The target is the phage gp6-like head-tail connector protein from Delftia.

Target sequence: MARRLSYTGPPVLTAELVAQWCREHVDDLQRELVDGVIVPAVTQMCESETGAAIREAQYQEDWTAAERADGVLDVGQVKSITSVHILRAGAAPEPFTEYELGQDQRVAWLEFPGGRPAGALRVQYLAGVDLEAYPAVKTWLLLQAGTLYQQRESLIVGGTVTDLPLKFLGHMLAEIIVPTRF

Starting binder sequence: MKLEEFKEELKKAGEEYKNNPEKFEEKARELGFEEDVFDSNPFIGIKILILEEPPSEEIAEEDPSPGALAILFEDRLELFFAKSGKAYELL

This is the structural model for those sequences.
């Protein structure tokens, strides 16, 4: 439902931090692999597991007139609403500004003080996690990055890569997991 | 042993980690931690200890799904504790 338009923030892990985690001298680190493959992979894994934006990005979602009576957004860790537009057939999207952002630590929603406008809506918003506020999530990312780096020769040649089988990993992400919508 | 007492014992042992890492590991085993040998990596000096079962009947009654994760480096410890299925940093 929500579509990521573009990343707007930096990668969530730097090559220097990954090198420290792996006890590898930064000059010996395979930077292209880390920056180009490993960090994007663990970021996407974390986004898939949580339903939250991990790396800051701009998102768009379109609601039909019948959808989202509660105003809940698909992506967790919303920072701000960029815009809301009313979508009408045969017309340009019309800006709508009478909304307020509500949120808790897992989900965000739009509130409409004057009532939700009739018709379909296009909502664009900025989302991304504050890793300083969630050190368990940061450590989760580093554990996964270290595991992939440890197995880097298998990654390069297309061999098998083993995930961490820690049940505790689910607890590390629990605070930011977006509940499934029905 | 109650959940807060367990948490305080673990935190105290962790605060002494730099001075005596073997004592922390011994205490963690007494509290029910087990080594995750598949995820520990001796080549980069990481040992991982996991607690997945409540260490006492009192704790099981207070919180039936407590957990802890200890990541033992040569020169530091990262210690996470779960309450009600959510993890937070203990040290």
């Amino acid at each position: 439902m929500a579509r990521r338009l573009s990343y707007t923030g930096p990668p969530v892990l730097t090559a220097e931090l990954v090198a420290q985690w792996c006890r590898e001298h930064v000059d010996d680190l395979q930077r292209e692999l880390v920056d180009g493959v490993i960090v994007p992979a663990v970021t996407q894994m974390c986004e898939s597991e949580t339903g939250a934006a991990i790396r800051e990005a701009q998102y768009q979602e379109d609601w039909t007139a019948a959808e989202r009576a509660d105003g809940v957004l698909d992506v967790g860790q919303v920072k701000s609403i960029t815009s809301v537009h009313i979508l009408r057939a045969g017309a340009a999207p019309e800006p709508f500004t009478e909304y307020e952002l509500g949120q808790d630590q897992r989900v965000a929603w739009l509130e409409f003080p004057g009532g939700r406008p009739a018709g379909a809506l296009r909502v664009q918003y900025l989302a991304g996690v504050d890793l300083e506020a969630y050190p368990a999530v940061k450590t989760w990312l580093l554990l996964q990055a270290g595991t992939l780096y440890q197995q880097r020769e298998s990654l390069i040649v297309g061999g098998t890569v083993t995930d961490l089988p820690l049940k505790f990993l689910g607890h590390m992400l629990a605070e930011i997991i977006v509940p499934t919508r029905f | 042993m109650k959940l807060e007492e367990f948490k305080e014992e673990l935190k105290k042992a962790g605060e002494e980690y730099k001075n005596n890492p073997e004592k922390f590991e011994e205490k963690a085993r007494e509290l029910g931690f087990e080594e995750d040998v598949f995820d520990s990596n001796p080549f980069i000096g990481i040992k991982i200890l996991i607690l997945e079962e409540p260490p006492s009947e009192e704790i099981a009654e207070e919180d039936p799904s407590p957990g802890a994760l200890a990541i033992l480096f040569e020169d530091r410890l990262e210690l996470f504790f779960a309450k009600s299925g959510k993890a937070y940093e203990l040290l």

Every structure and binding outcome here is predicted by computation, not measured.

True or false: D36M+E52K+F81Y would boost the binder's predicted affinity for the target. False; predicted affinity goes down. In the starting binder, our first working design, loop residues D36 and E52 rest against the target's L166 and K167, and strand residue F81 grazes its F168. The new design cannot be placed reliably on the target. Lysine at 52 may repel K167, but any of the substitutions could be responsible.

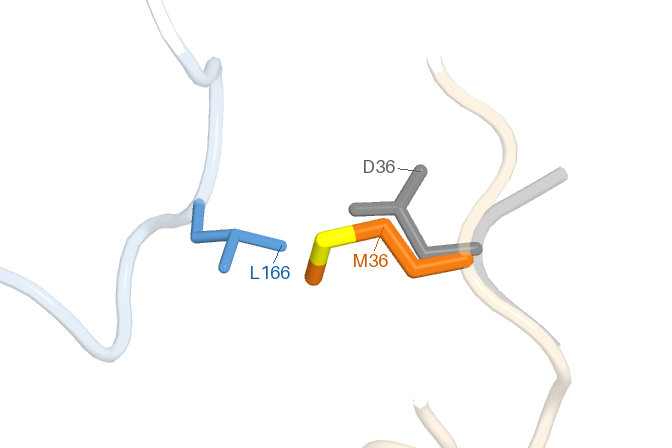
D36M near the target's L166, overlaid on the earlier pose, with the old side chain gray, the new one orange and target residues blue. These views use one predicted model apiece and draw its polar contacts as dashes; the discussion ignores those that don't recur across predictions.

What is your best estimate: does E52D+I71W strengthen, weaken or preserve binding? It weakens it, by this estimate, and leaves the binding position uncertain. Aspartate keeps the charge beside the target's K167 but has less reach. The binder's I71, on its second strand, sits against the target's W21 and L143, where tryptophan may be too bulky.

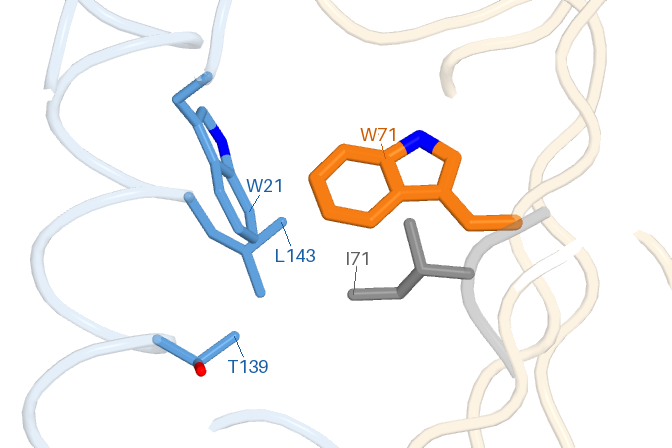
I71W with the target's W21, T139 and L143.

Is the binder improved by I44L? It appears not; predicted binding worsens. Loop residue I44 leans on the target's C22, and with leucine no dependable arrangement emerges. These side chains match in size and are both hydrophobic, so isoleucine's branching close to the backbone may be what matters.

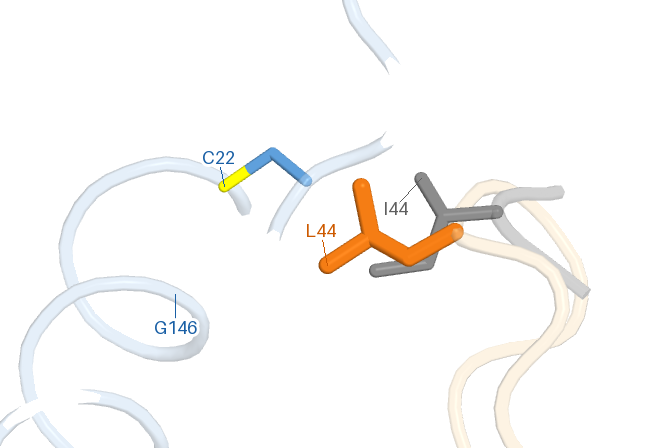
I44L with the target's C22 and G146.

True or false: with L69Q+F73L+A82L, the binder is predicted to bind less well than the working design. True, and its placement becomes doubtful. On the binder's strands, L69 meets the target's F168 and M172, and A82 meets F168 and H171, while loop residue F73 lies against W21. A polar glutamine on a greasy surface, a lost aromatic ring and crowding at 82 are all plausible costs.

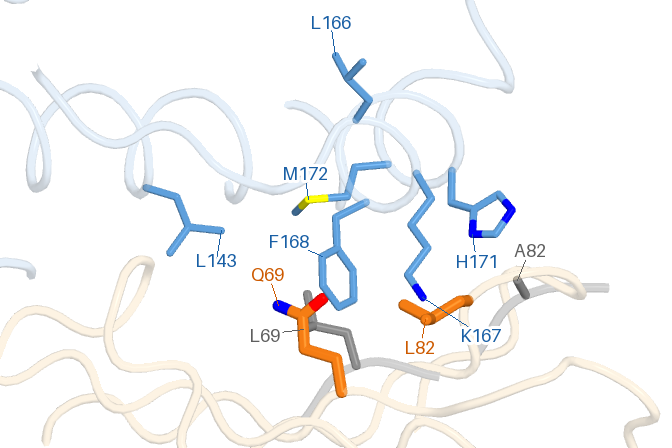
L69Q+A82L with the target's L143, L166, K167, F168, H171 and M172.

What happens to predicted affinity when E74P is introduced? It falls. The binder's E74 forms a salt bridge from its loop to the target's R23, and the proline design finds no convincing fit. Proline removes the charge and restricts the backbone, and either could explain the loss.

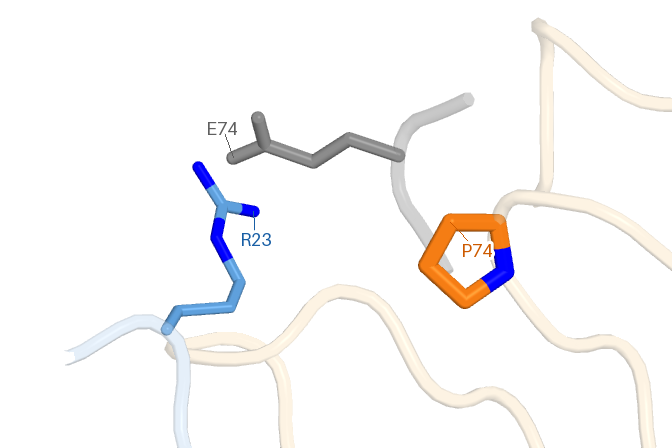
E74P near the target's R23, overlaid on the earlier pose.

Could I71Q+G85S boost binding? No, it is predicted to reduce binding, with no trustworthy model of the complex. Glutamine puts a polar group where I71 meets the target's hydrophobic W21 and L143. The binder's G85 makes a backbone hydrogen bond to the target's H171, from a loop that may need glycine's flexibility. The two effects cannot be separated.

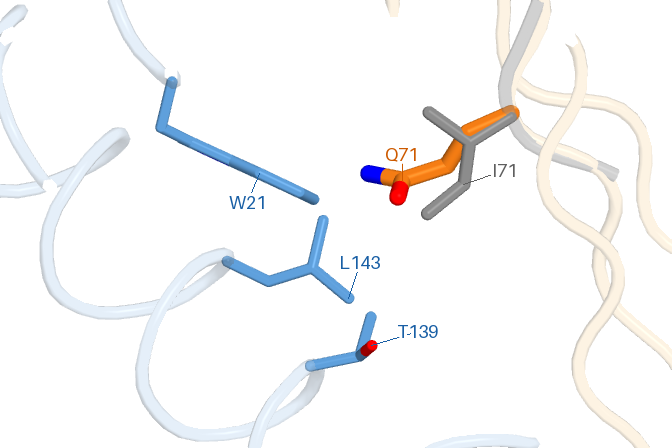
I71Q near the target's W21, T139 and L143, overlaid on the earlier pose.

True or false: A68P+E74Q would raise predicted affinity. False; it goes down, and the binder's position is unresolved. A68 only brushes the target's F168, but it belongs to a strand, which proline tends to disrupt. Glutamine at 74 cannot form the salt bridge with the target's R23. Both substitutions tried there remove the charge, which suggests, without proving, that it helps.

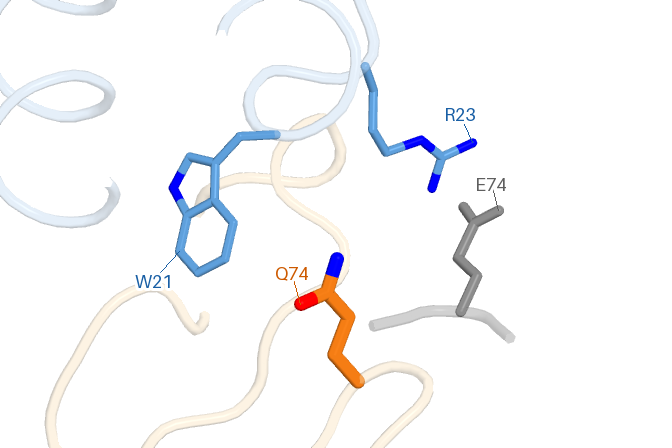
E74Q near the target's W21 and R23, overlaid on the earlier pose.

Would you estimate that E52Q strengthens, weakens or preserves binding? It weakens it, by this estimate. The binder's E52 lies against the target's positively charged K167, and its neutral counterpart yields no reliable placement. Glutamine keeps roughly the same shape, so the negative charge probably contributes, although aspartate's earlier paired showing leaves open whether charge is enough.

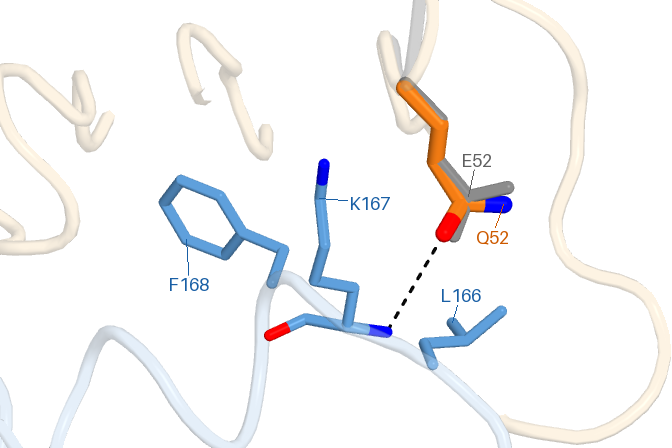
E52Q with the target's L166, K167 and F168.

Does A87L improve the binder? It appears not; predicted binding worsens, and no clear fit is found. A87, on the binder's fourth strand, nestles against the target's F168, H171 and M172 and shares a backbone-to-backbone hydrogen bond with H171. Such a close approach probably leaves too little room for leucine.

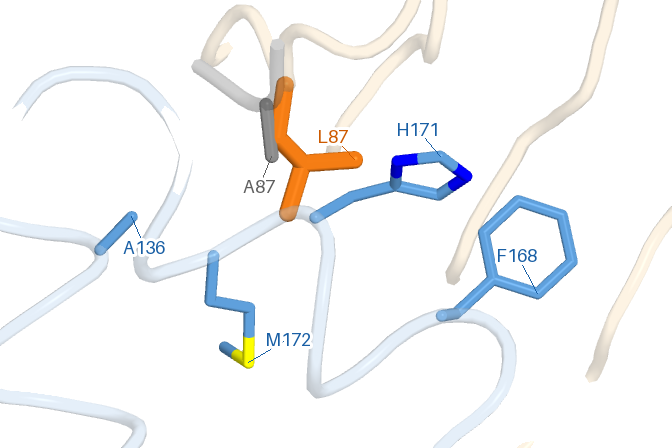
A87L with the target's A136, F168, H171 and M172.

True or false: with N41G+F80P, predicted binding falls short of the working design's. True, and the docking is uncertain. The binder's loop residue N41 hydrogen-bonds to the target's Q150, while F80, on the third strand, spans A136, T139, F168 and M172. Glycine gives up the polar side chain, and proline removes the ring and may distort the strand. Either could be costly.

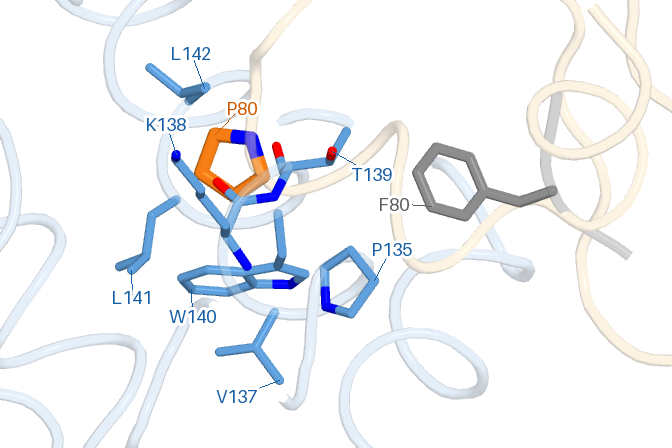
F80P near the target's P135, T139 and neighboring residues, overlaid on the earlier pose.

What happens to predicted affinity with D39S+F43Y+E78Q? It rises, and this becomes the working design. The binder's D39 presses on the target's L164, P165 and L166, which the smaller serine only skims. Y43 lightly touches the target's C22, where F43 had no steady partner. Strand position 78 trades contact with the target's W21 for a hydrogen bond to T139. Removing charges beside hydrophobic surfaces may help, but no single substitution can take the credit.

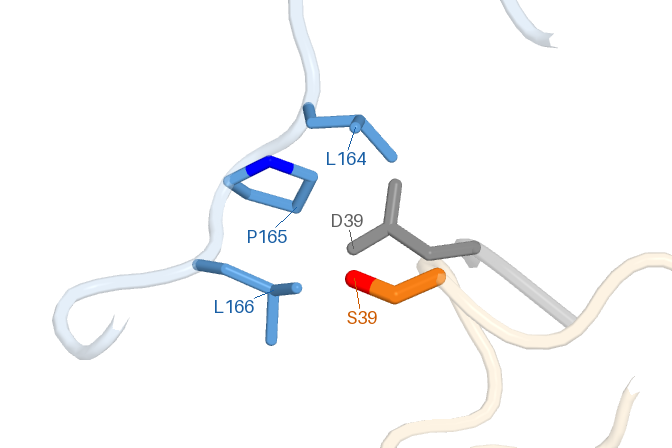
D39S with the target's L164, P165 and L166.

Could I50V+G67Y boost binding? Yes, it is predicted to, and both substitutions are carried forward. Before and after, these strand positions make only faint contact with the target, 50 with L166 and 67 with F168. The visible gain is next door, where the binder's P66 now rests on the target's K167 and F168 and makes a backbone hydrogen bond to H171. Replacing a flexible glycine may steady that loop, though valine could also contribute.

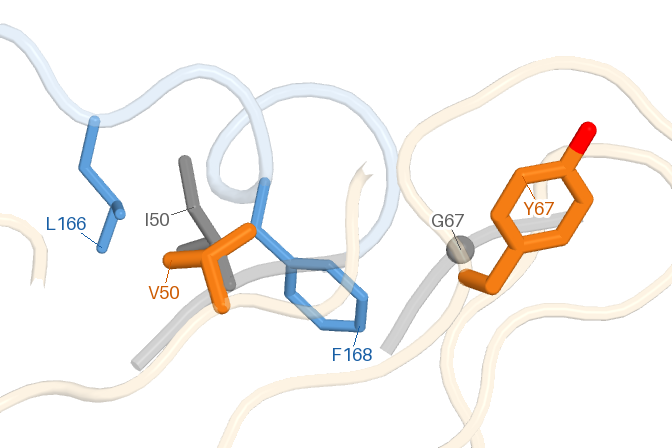
I50V+G67Y with the target's L166 and F168.

True or false: S39E+F73L+K86E would boost predicted affinity. False; it drops sharply. On the binder, E86 gains a salt bridge to the target's R106 while keeping contact with A174, L73 still meets W21, and I46 now reaches W21 too. However, position 39 leaves the target's L166 and barely reaches T147 and L164. The binder's L69 also loses L166, and P66 loses F168 and its hydrogen bond to H171. These losses seem to outweigh the new charge pair.

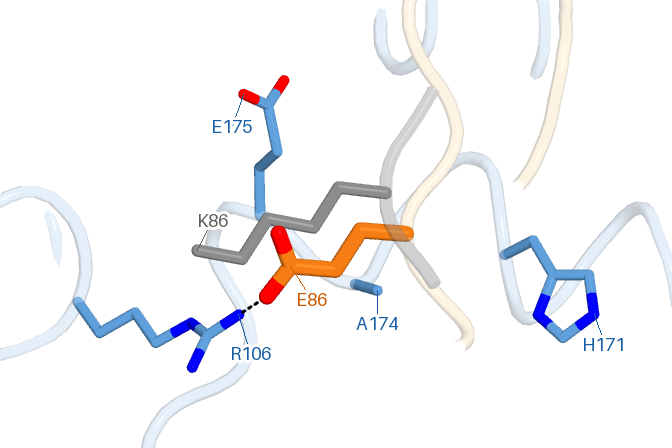
K86E with the target's R106, H171, A174 and E175.

By your best estimate, does A68K+E89Q strengthen, weaken or preserve binding? It weakens it greatly, by this estimate, leaving no credible placement. Lysine brings length and charge to a strand position at the edge of the target's F168. Glutamine neutralizes the binder's E89, which sits against the target's P135. These modest contacts do not readily explain so large a drop.

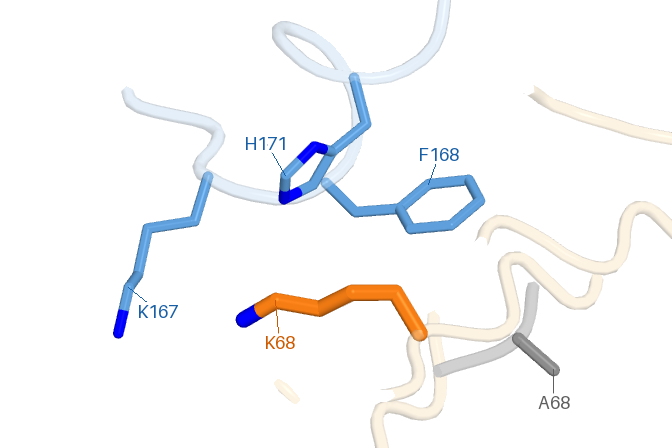
A68K with the target's K167, F168 and H171.

Is the binder improved by E52K+A82E+K86Q? It appears not; predicted binding is far worse, and the model cannot settle on a fit. The binder's E52 by now only grazes the target's K167, and K86 touches A174. A82 is tucked against the target's F168 and H171, so a larger, charged glutamate there is a likely suspect, though the other substitutions may share the blame.

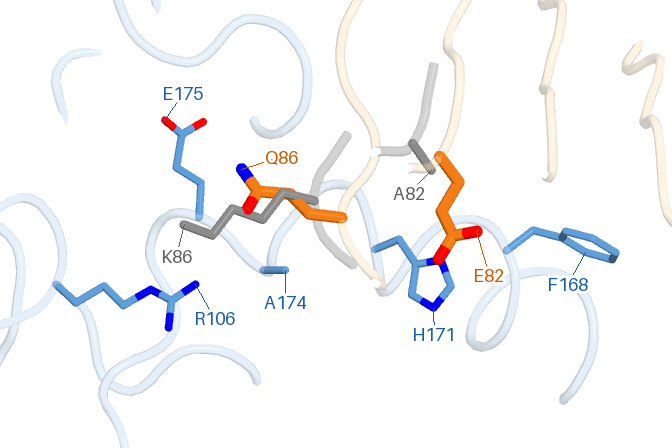
K86Q+A82E with the target's R106, F168, H171, A174 and E175.

True or false: with Y43N, the binder is no longer predicted to bind as well as the working design. False; predicted binding is better, and the substitution stays. In the working design, loop residue Y43 hydrogen-bonds to the target's R152. Asparagine gives that up and settles against the target's Q150, while the binder's I46 gains contact with W21. A smaller polar side chain may let this loop seat more comfortably.

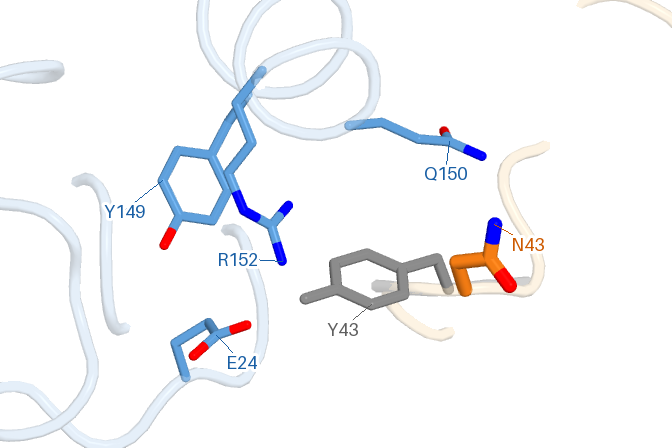
Y43N with the target's E24, Y149, Q150 and R152.

That design is the best overall. It differs from the start by D39S+F43N+I50V+G67Y+E78Q and is predicted to bind far better, with a confidently modelled interface.

Final binder sequence: MKLEEFKEELKKAGEEYKNNPEKFEEKARELGFEEDVFSSNPNIGIKILVLEEPPSEEIAEEDPSPYALAILFEDRLQLFFAKSGKAYELL

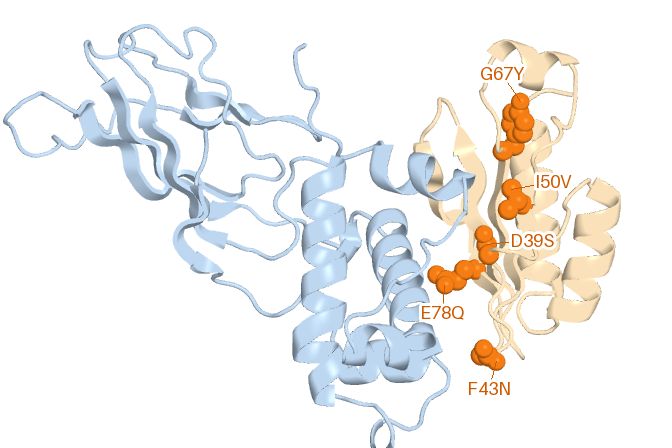
The final complex, with the target pale blue, the binder pale orange and the side chains that differ from the start as orange spheres.

The predictions favor a binder that covers the target's L166, F168, H171 and M172 with closely fitted, nonpolar side chains. The binder's L69 and F80 supply bulk, helped by I48 and P66, while small alanines at 82 and 87 appear to permit a close approach. The backbones of P66, G85 and A87 hydrogen-bond to the target's H171. A second hydrophobic group uses the binder's I44 against C22, I46 and F73 against W21, and I71 against L143.

Around these patches, the predictions favor neutral polar residues on the binder: serine at 39, asparagines at 41 and 43 beside the target's Q150, and glutamine at 78 bonding to T139. Valine at 50 and tyrosine at 67 are favored as a pair. Glutamates at 52 and 74 seem worth keeping, although neither is a steady contact in the final model.

The predictions discourage leucine at 44 or 87 and, less certainly because these came in combinations, larger residues at 82, polar ones at 69 or 71, and proline within the strands. They also argue against gaining a peripheral salt bridge at the expense of the contacts around the target's L166, F168 and H171.